# Exploring substitutions in a minibinder against a bacterial polyisoprenoid-binding protein

The target, a bacterial polyisoprenoid-binding protein: MSIAPDVRGVNVPLAGDYEIDPQHSMIGFVVRHLMVSKVRGRFNAFTGTLHVAGDPAESKVTVEIDLASIDTGSDQRDEHLRSADFFDVANDPTMNFTATGMAWSGDETGRVTGDLTLHGVTRPVTLDFEYLGAITDPMAGGTRVGFSAVGMLDREEFGLTYNATLDGGGVMIGKSISLELEVEALRES

The starting 67-residue minibinder: MSERLSRLFRNERGELVEVKARVYEPRRGSWIIWIRVRKNGEVAYYRVPSSEREDVLRYFELVVAAQ

The predicted pose of the binder on its target:
Amino acid sequence: MSIAPDVRGVNVPLAGDYEIDPQHSMIGFVVRHLMVSKVRGRFNAFTGTLHVAGDPAESKVTVEIDLASIDTGSDQRDEHLRSADFFDVANDPTMNFTATGMAWSGDETGRVTGDLTLHGVTRPVTLDFEYLGAITDPMAGGTRVGFSAVGMLDREEFGLTYNATLDGGGVMIGKSISLELEVEALRES
Amino acid sequence: MSERLSRLFRNERGELVEVKARVYEPRRGSWIIWIRVRKNGEVAYYRVPSSEREDVLRYFELVVAAQ
Repeated sequence: MSIAPDVRGVNVPLAGDYEIDPQHSMIGFVVRHLMVSKVRGRFNAFTGTLHVAGDPAESKVTVEIDLASIDTGSDQRDEHLRSADFFDVANDPTMNFTATGMAWSGDETGRVTGDLTLHGVTRPVTLDFEYLGAITDPMAGGTRVGFSAVGMLDREEFGLTYNATLDGGGVMIGKSISLELEVEALRES
Repeated sequence: MSERLSRLFRNERGELVEVKARVYEPRRGSWIIWIRVRKNGEVAYYRVPSSEREDVLRYFELVVAAQ
């Protein structure tokens, strides 16, 4: 196994402003199907910034996600999710997350709670995150950082209440959405 | 799809060593691999090239199988 050595013992990211790199990040989710399996999806288009402060209470996160970029591996499902039956992207094209303050719990882990605006509704969402480390970016020469995060939301709190109203079939799609995030960001000089 | 891999062991000097890997595919065919090695309270971070993905996975598979 060949591993390119890079960064020395840095337990928290270097303070500064970072731009999320969508080409090396993944905004994923998992929804349970009641009796059978999980449906996994992602959003392929998004932008965001991280402000890392020396005082974690002053750190900030801003992310904007293009809902039309949803990808569950099924063209038919994705078209339905974009329609007025669900996201209604023609009228509500983005999902936005903003947070101020990070709470580090040690050993490169922490928690952030922010406001998620989705379908015209704003609710708090908590993310448990892990700092994956930093490298010097070979192209830009600046600091590149990695984070992994998980969270959960109830889609019905955002008015996304579609479920199988198919002939007496009951509830087909779970309302609890597990979030699975992998983020890389590049420090602005 | 993403994977979290972890190994915790004592080396021959009795030091506790933790190796964690995070492997994910943000775009088809393009893998990101982060590795964290912690020993004696010191941490080293590595971002490993996509071409090394199979070696990273094999490292964790072989270690698990040997336990």

The site spanned the target's N-terminal segment, the loop from Pro22 to Ser25, and a sheet surface where Leu132, Gly133 and Ile135 lay among the acidic Glu108, Glu130, Glu182 and Glu184. All structures and binding changes here were computed, and none was measured. Each variant was compared with its parent, the best design up to that point.

## 1. Glu25 to Asp

Shortening this binder loop residue was predicted to leave binding essentially unchanged. The backbone of Glu25 had hydrogen-bonded to target Arg42, whereas Asp only grazed target Gln23. The binder shifted, its Arg22 losing contacts while its Lys20 found new ones at target Glu108, Tyr131 and Leu132. These changes may have offset each other, and the parent was retained.

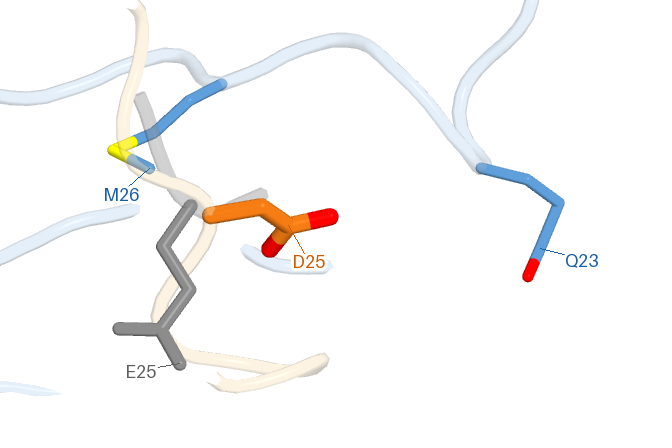
Glu25 to Asp near target Gln23 and Met26, with the old side chain gray, the new one orange and target residues blue. The close-ups each come from a single predicted structure, whose polar contacts are dashed; the description keeps to bonds found in a majority of the models.

## 2. Arg22 to Met and Tyr45 to Glu

Together, these strand substitutions were computed to be strongly unfavorable, and no reliable pose emerged. Binder Arg22 had formed a salt bridge with target Glu182 and a hydrogen bond to Ser148, neither of which Met could reproduce. Binder Tyr45 had covered target Tyr131 to Gly133 and hydrogen-bonded to Glu108, which a glutamate would probably repel. Either change could have been responsible.

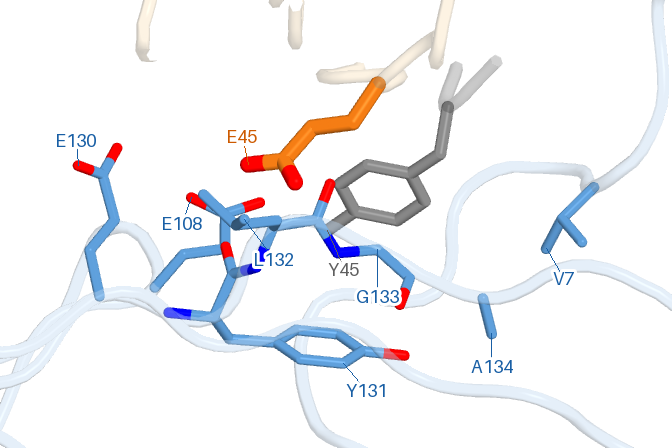
Tyr45 to Glu, overlaid on the parent's pose, near target Glu108, Tyr131, Leu132 and Gly133.

## 3. Pro26 to Met

This single substitution was expected to reduce affinity sharply. Binder Pro26 had rested against target His24 and Ser25, its backbone hydrogen-bonding to Arg42. With Met, the binder could not be placed with confidence. Proline restricts the backbone, so its ring may have held the loop in a shape that fitted the target.

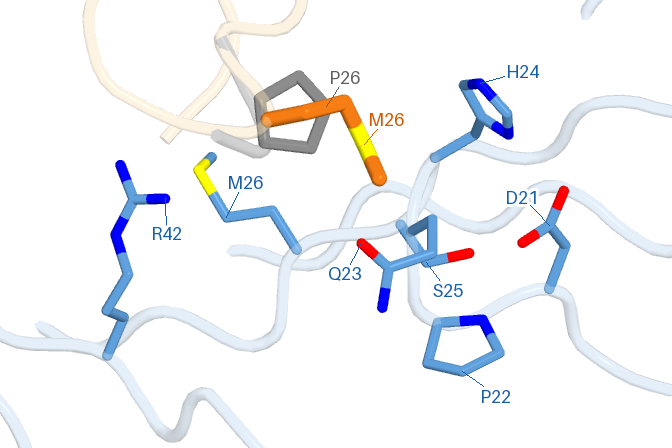
Pro26 to Met, overlaid on the parent's pose, beside target His24, Ser25 and Arg42.

## 4. Arg22 to Tyr and Arg27 to Leu

Replacing both arginines was predicted to diminish binding severely, leaving no dependable pose. Tyr lacked the charge that had paired binder Arg22 with target Glu182. In the binder's loop, Leu offered no side-chain donors where Arg27 had hydrogen-bonded to the backbone of target Pro22 and Asn44. The two effects could not be separated.

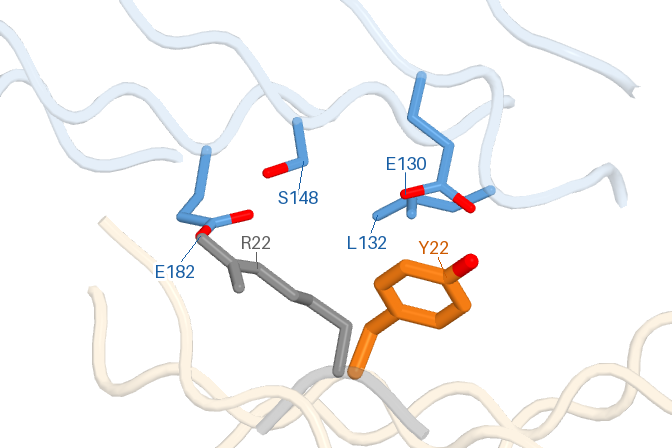
Arg22 to Tyr, overlaid on the parent's pose, near target Leu132, Ser148 and Glu182.

## 5. Ile32 to Val and Arg36 to Lys

These conservative changes in the binder's third strand were computed to be favorable. Val32 touched target His24, as Ile had. Lys36 preserved the salt bridges to target Glu108 and Glu130, traded a backbone hydrogen bond at Asp107 for one at Tyr131, and added packing against Leu132. Its slimmer tip may have fitted better between the acids, although neither substitution was tested alone. This variant became the parent.

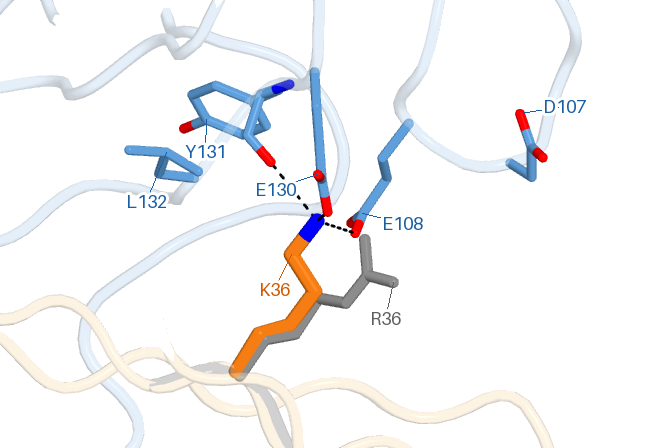
Arg36 to Lys among target Asp107, Glu108, Glu130, Tyr131 and Leu132.

## 6. Tyr45 to Phe

Removing the hydroxyl was expected to have little effect on affinity. Binder residue 45 lost its hydrogen bonds to target Glu108 and the Val10 backbone, but the ring still lay across Tyr131, Leu132 and Gly133. This suggested that aromatic packing mattered more than the hydroxyl. Tyr stayed in the parent.

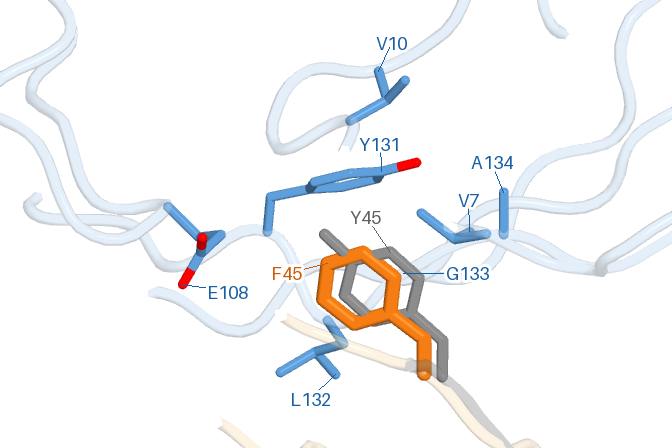
Tyr45 to Phe near target Val10, Glu108, Tyr131, Leu132 and Gly133.

## 7. Trp34 to Leu

A large loss of binding was predicted for this third-strand substitution, and the pose became uncertain. Binder Trp34 had covered target Leu132 to Ile135, Val145 and Gly146 while hydrogen-bonding to Glu184. Glycines leave room for a broad ring to lie close to a sheet. Leu was probably too small to fill that space, and its side chain could not donate a hydrogen bond.

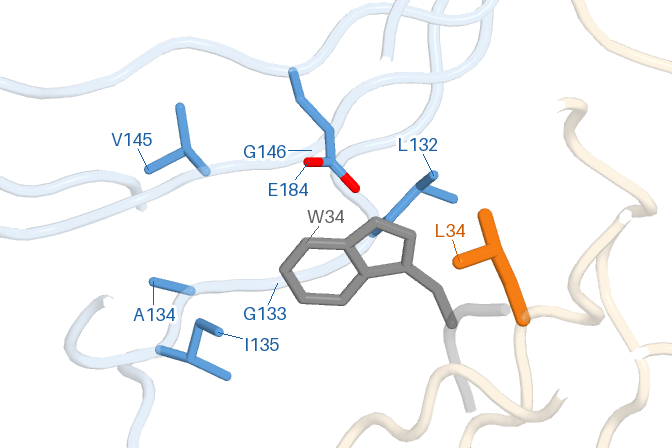
Trp34 to Leu, overlaid on the parent's pose, near target Gly133, Ile135, Gly146 and Glu184.

## 8. Arg27 to Trp and Asp55 to Phe

The aromatic pair was computed to be unfavorable. Binder Trp27 only skimmed the target loop, losing the arginine's hydrogen bonds to the Pro22 and Asn44 backbone. In the binder's helix, Asp55 had brushed target Met1, and Phe found no lasting partner. The pose also moved, breaking binder Arg22's salt bridge to target Glu182. The lost polar contacts plausibly explained the decline.

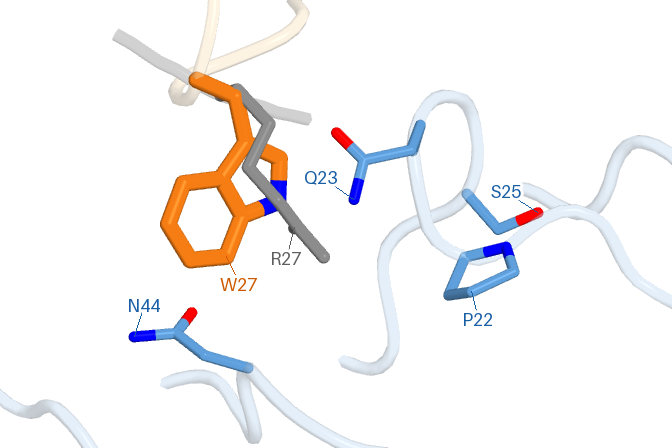
Arg27 to Trp beside target Pro22, Gln23, Ser25 and Asn44.

## 9. Pro26 to Asn and Lys36 to Arg

This combination was expected to reduce affinity greatly and gave no credible pose. Asn removed the binder proline that had fitted against target Gln23 to Ser25, while Arg restored the original partner of target Glu108 and Glu130. Because Arg36 had supported a pose before, and Met26 had not, the loss of proline was the likelier cause.

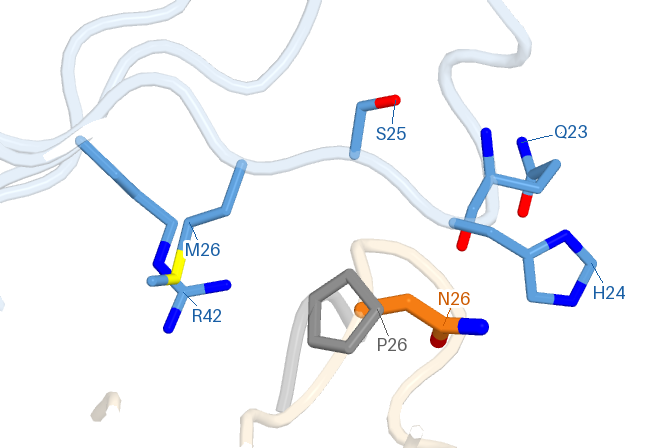
Pro26 to Asn, overlaid on the parent's pose, beside target Gln23, His24, Ser25 and Arg42.

## 10. Lys20 to Leu and Val43 to Leu

Introducing both leucines was predicted to diminish binding drastically, with no trustworthy placement of the binder. Its Lys20 had formed a salt bridge with target Glu130, and its Val43 had touched target Asn11. Both sat in strands, so lost charge, altered packing or a disturbed binder sheet could each have contributed.

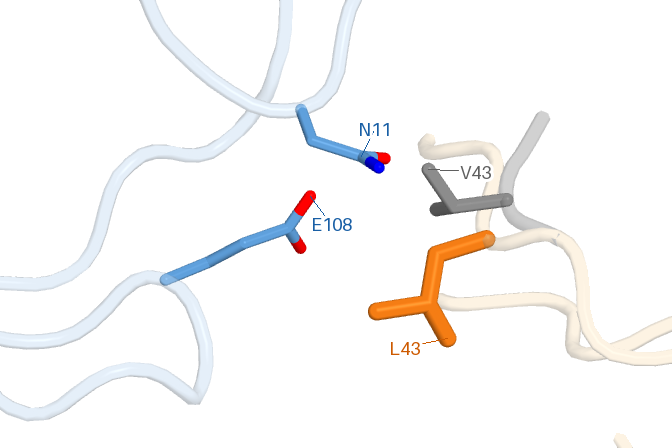
Val43 to Leu, overlaid on the parent's pose, near target Asn11 and Glu108.

## 11. Val43 to Ser and Arg47 to Ser

Two serines in the binder's fourth strand were expected to reduce affinity. Ser43 exchanged packing on target Asn11 for a hydrogen bond to Glu108. Ser47 still touched target Ile135 but lost the arginine's contact with Arg144 and salt bridge to Glu184. The smaller side chains may have covered too little surface, and the parent was kept.

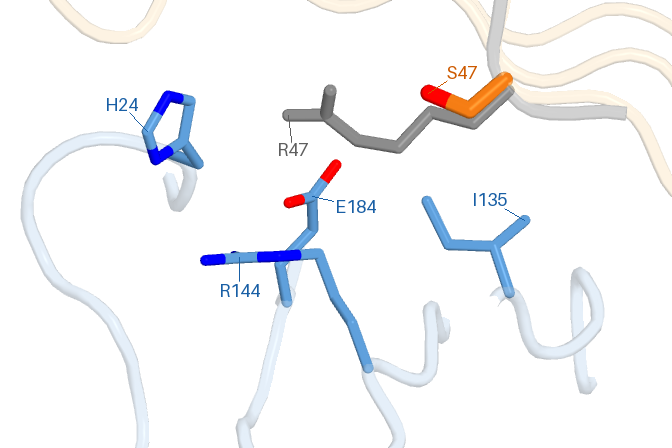
Arg47 to Ser near target Ile135, Arg144 and Glu184.

## 12. Met1 to Gly and Val48 to Tyr

This variant was predicted to boost binding and became the new parent. Binder Met1 had leaned on target Met26 and Arg40, whereas Gly scarcely reached Arg40 and Glu180. Neither Val nor Tyr at binder strand position 48 made a persistent target contact, so the gain seemed indirect. Binder Tyr24 left target His24 and Met26 to hydrogen-bond with Glu184, and binder Arg4 replaced Lys20 in pairing with target Glu130.

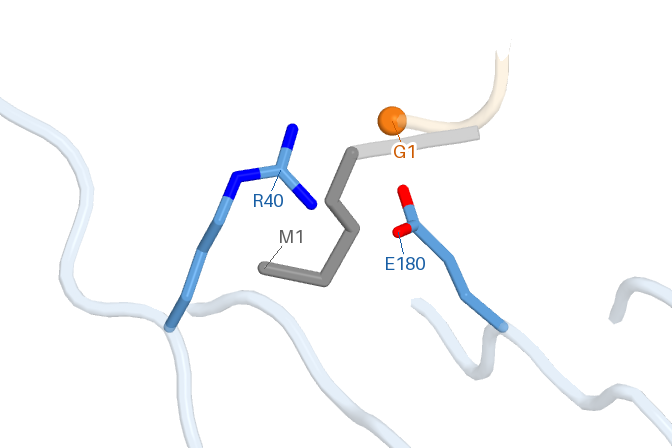
Met1 to Gly near target Arg40 and Glu180, with the parent overlaid on the new pose.

## 13. Arg22 to His and Arg47 to Met

The computed effect of this pair was roughly neutral, and it was not adopted. Binder His22 maintained contact with target Leu132 and Ser148 and replaced the Glu182 salt bridge with a hydrogen bond. Binder Met47 kept contact with target Ile135, giving up both the attraction to Glu184 and the likely repulsion from Arg144. Neither arginine's charge appeared indispensable in this setting.

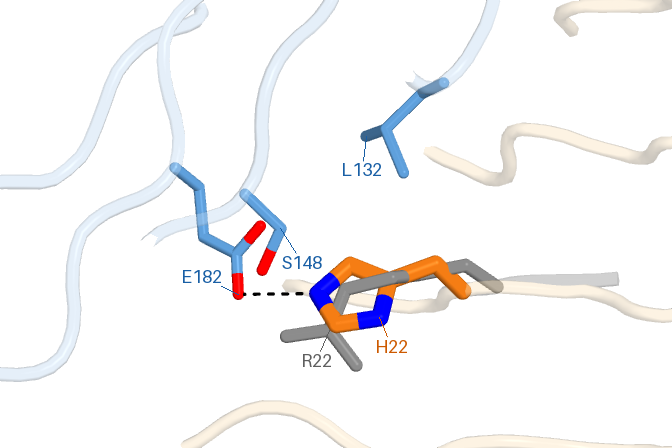
Arg22 to His beside target Leu132, Ser148 and Glu182.

## 14. Gly1 to Asn

Asn at the binder's N-terminus was expected to enhance affinity, and it was carried forward. It made no stable target contact, losing even the glycine's faint approach to target Arg40 and Glu180. Elsewhere, binder Arg27 and Tyr59 gained hydrogen bonds to the backbone of target Ser25 and Ser2, respectively, and binder Trp34 reached target Arg144. How Asn brought this about was unclear.

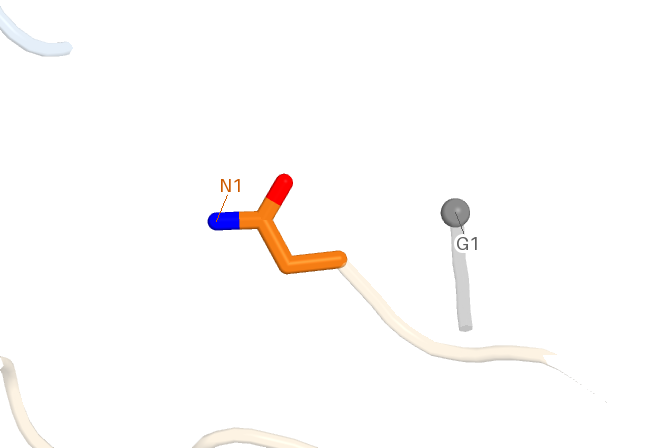
Gly1 to Asn, with the parent overlaid on the new pose and no target residue near enough to show.

## 15. Tyr48 to Phe and Ala66 to Lys

These substitutions were computed to be unfavorable, so the parent remained. Binder Tyr48 had by now settled against target Met1, while Phe contacted Ile3 instead. In the binder's helix, Lys66 touched target Ile3 as Ala had, but brought charge near a hydrophobic side chain. The contacts gained with Asn1 disappeared, perhaps through a small rearrangement.

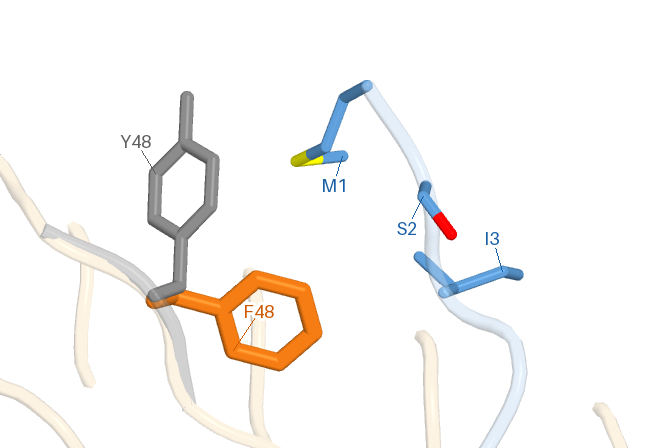
Tyr48 to Phe beside target Met1, Ser2 and Ile3.

## 16. Ala44 to Gly and Leu62 to Glu

No appreciable change in binding was predicted, and the parent stood. Binder Ala44, in the fourth strand, had packed against target Pro5, and helix residue Leu62 against target Met1. Both replacements made only glancing contacts, suggesting that this peripheral packing contributed little.

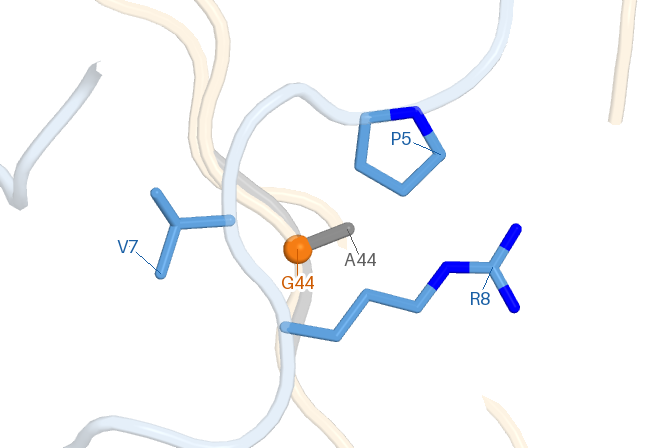
Ala44 to Gly near target Pro5, Val7 and Arg8.

## The resulting design

The best design came from variant 14 and differed from the start by Met1 to Asn, Ile32 to Val, Arg36 to Lys and Val48 to Tyr. It was expected to bind far more strongly than the starting minibinder, and its interface was modelled with confidence.

Its sequence: NSERLSRLFRNERGELVEVKARVYEPRRGSWVIWIKVRKNGEVAYYRYPSSEREDVLRYFELVVAAQ

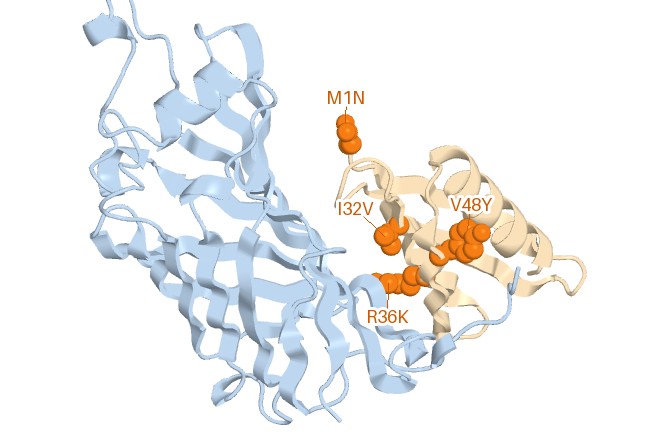
The final complex, with the target pale blue, the binder pale orange and side chains that differ from the start shown as orange spheres.

## What the predictions favor against this target

The clearest preferences were for binder Trp34, covering the target's Gly133 and Gly146 patch and bonding to Glu184, and binder Pro26, fitting against target His24 and Ser25. Binder position 45 accepted either Tyr or Phe over target Tyr131 to Gly133.

Around this core, the predictions favored partners for the target's acids: Lys at binder position 36 between Glu108 and Glu130, and Arg or His at position 22 facing Glu182. Paired substitutions more tentatively supported Arg27 for bonding to the target loop's backbone, a long side chain at binder position 47 over target Ile135, and Tyr48 near the target's N-terminus. Asn1 helped without a steady contact of its own.

The changes to avoid were shrinking binder Trp34 and replacing Pro26. An acid at position 45, the loss of hydrogen-bond donors at 22 or 27, and leucines at 20 and 43 also looked risky, though each was tested only alongside another substitution.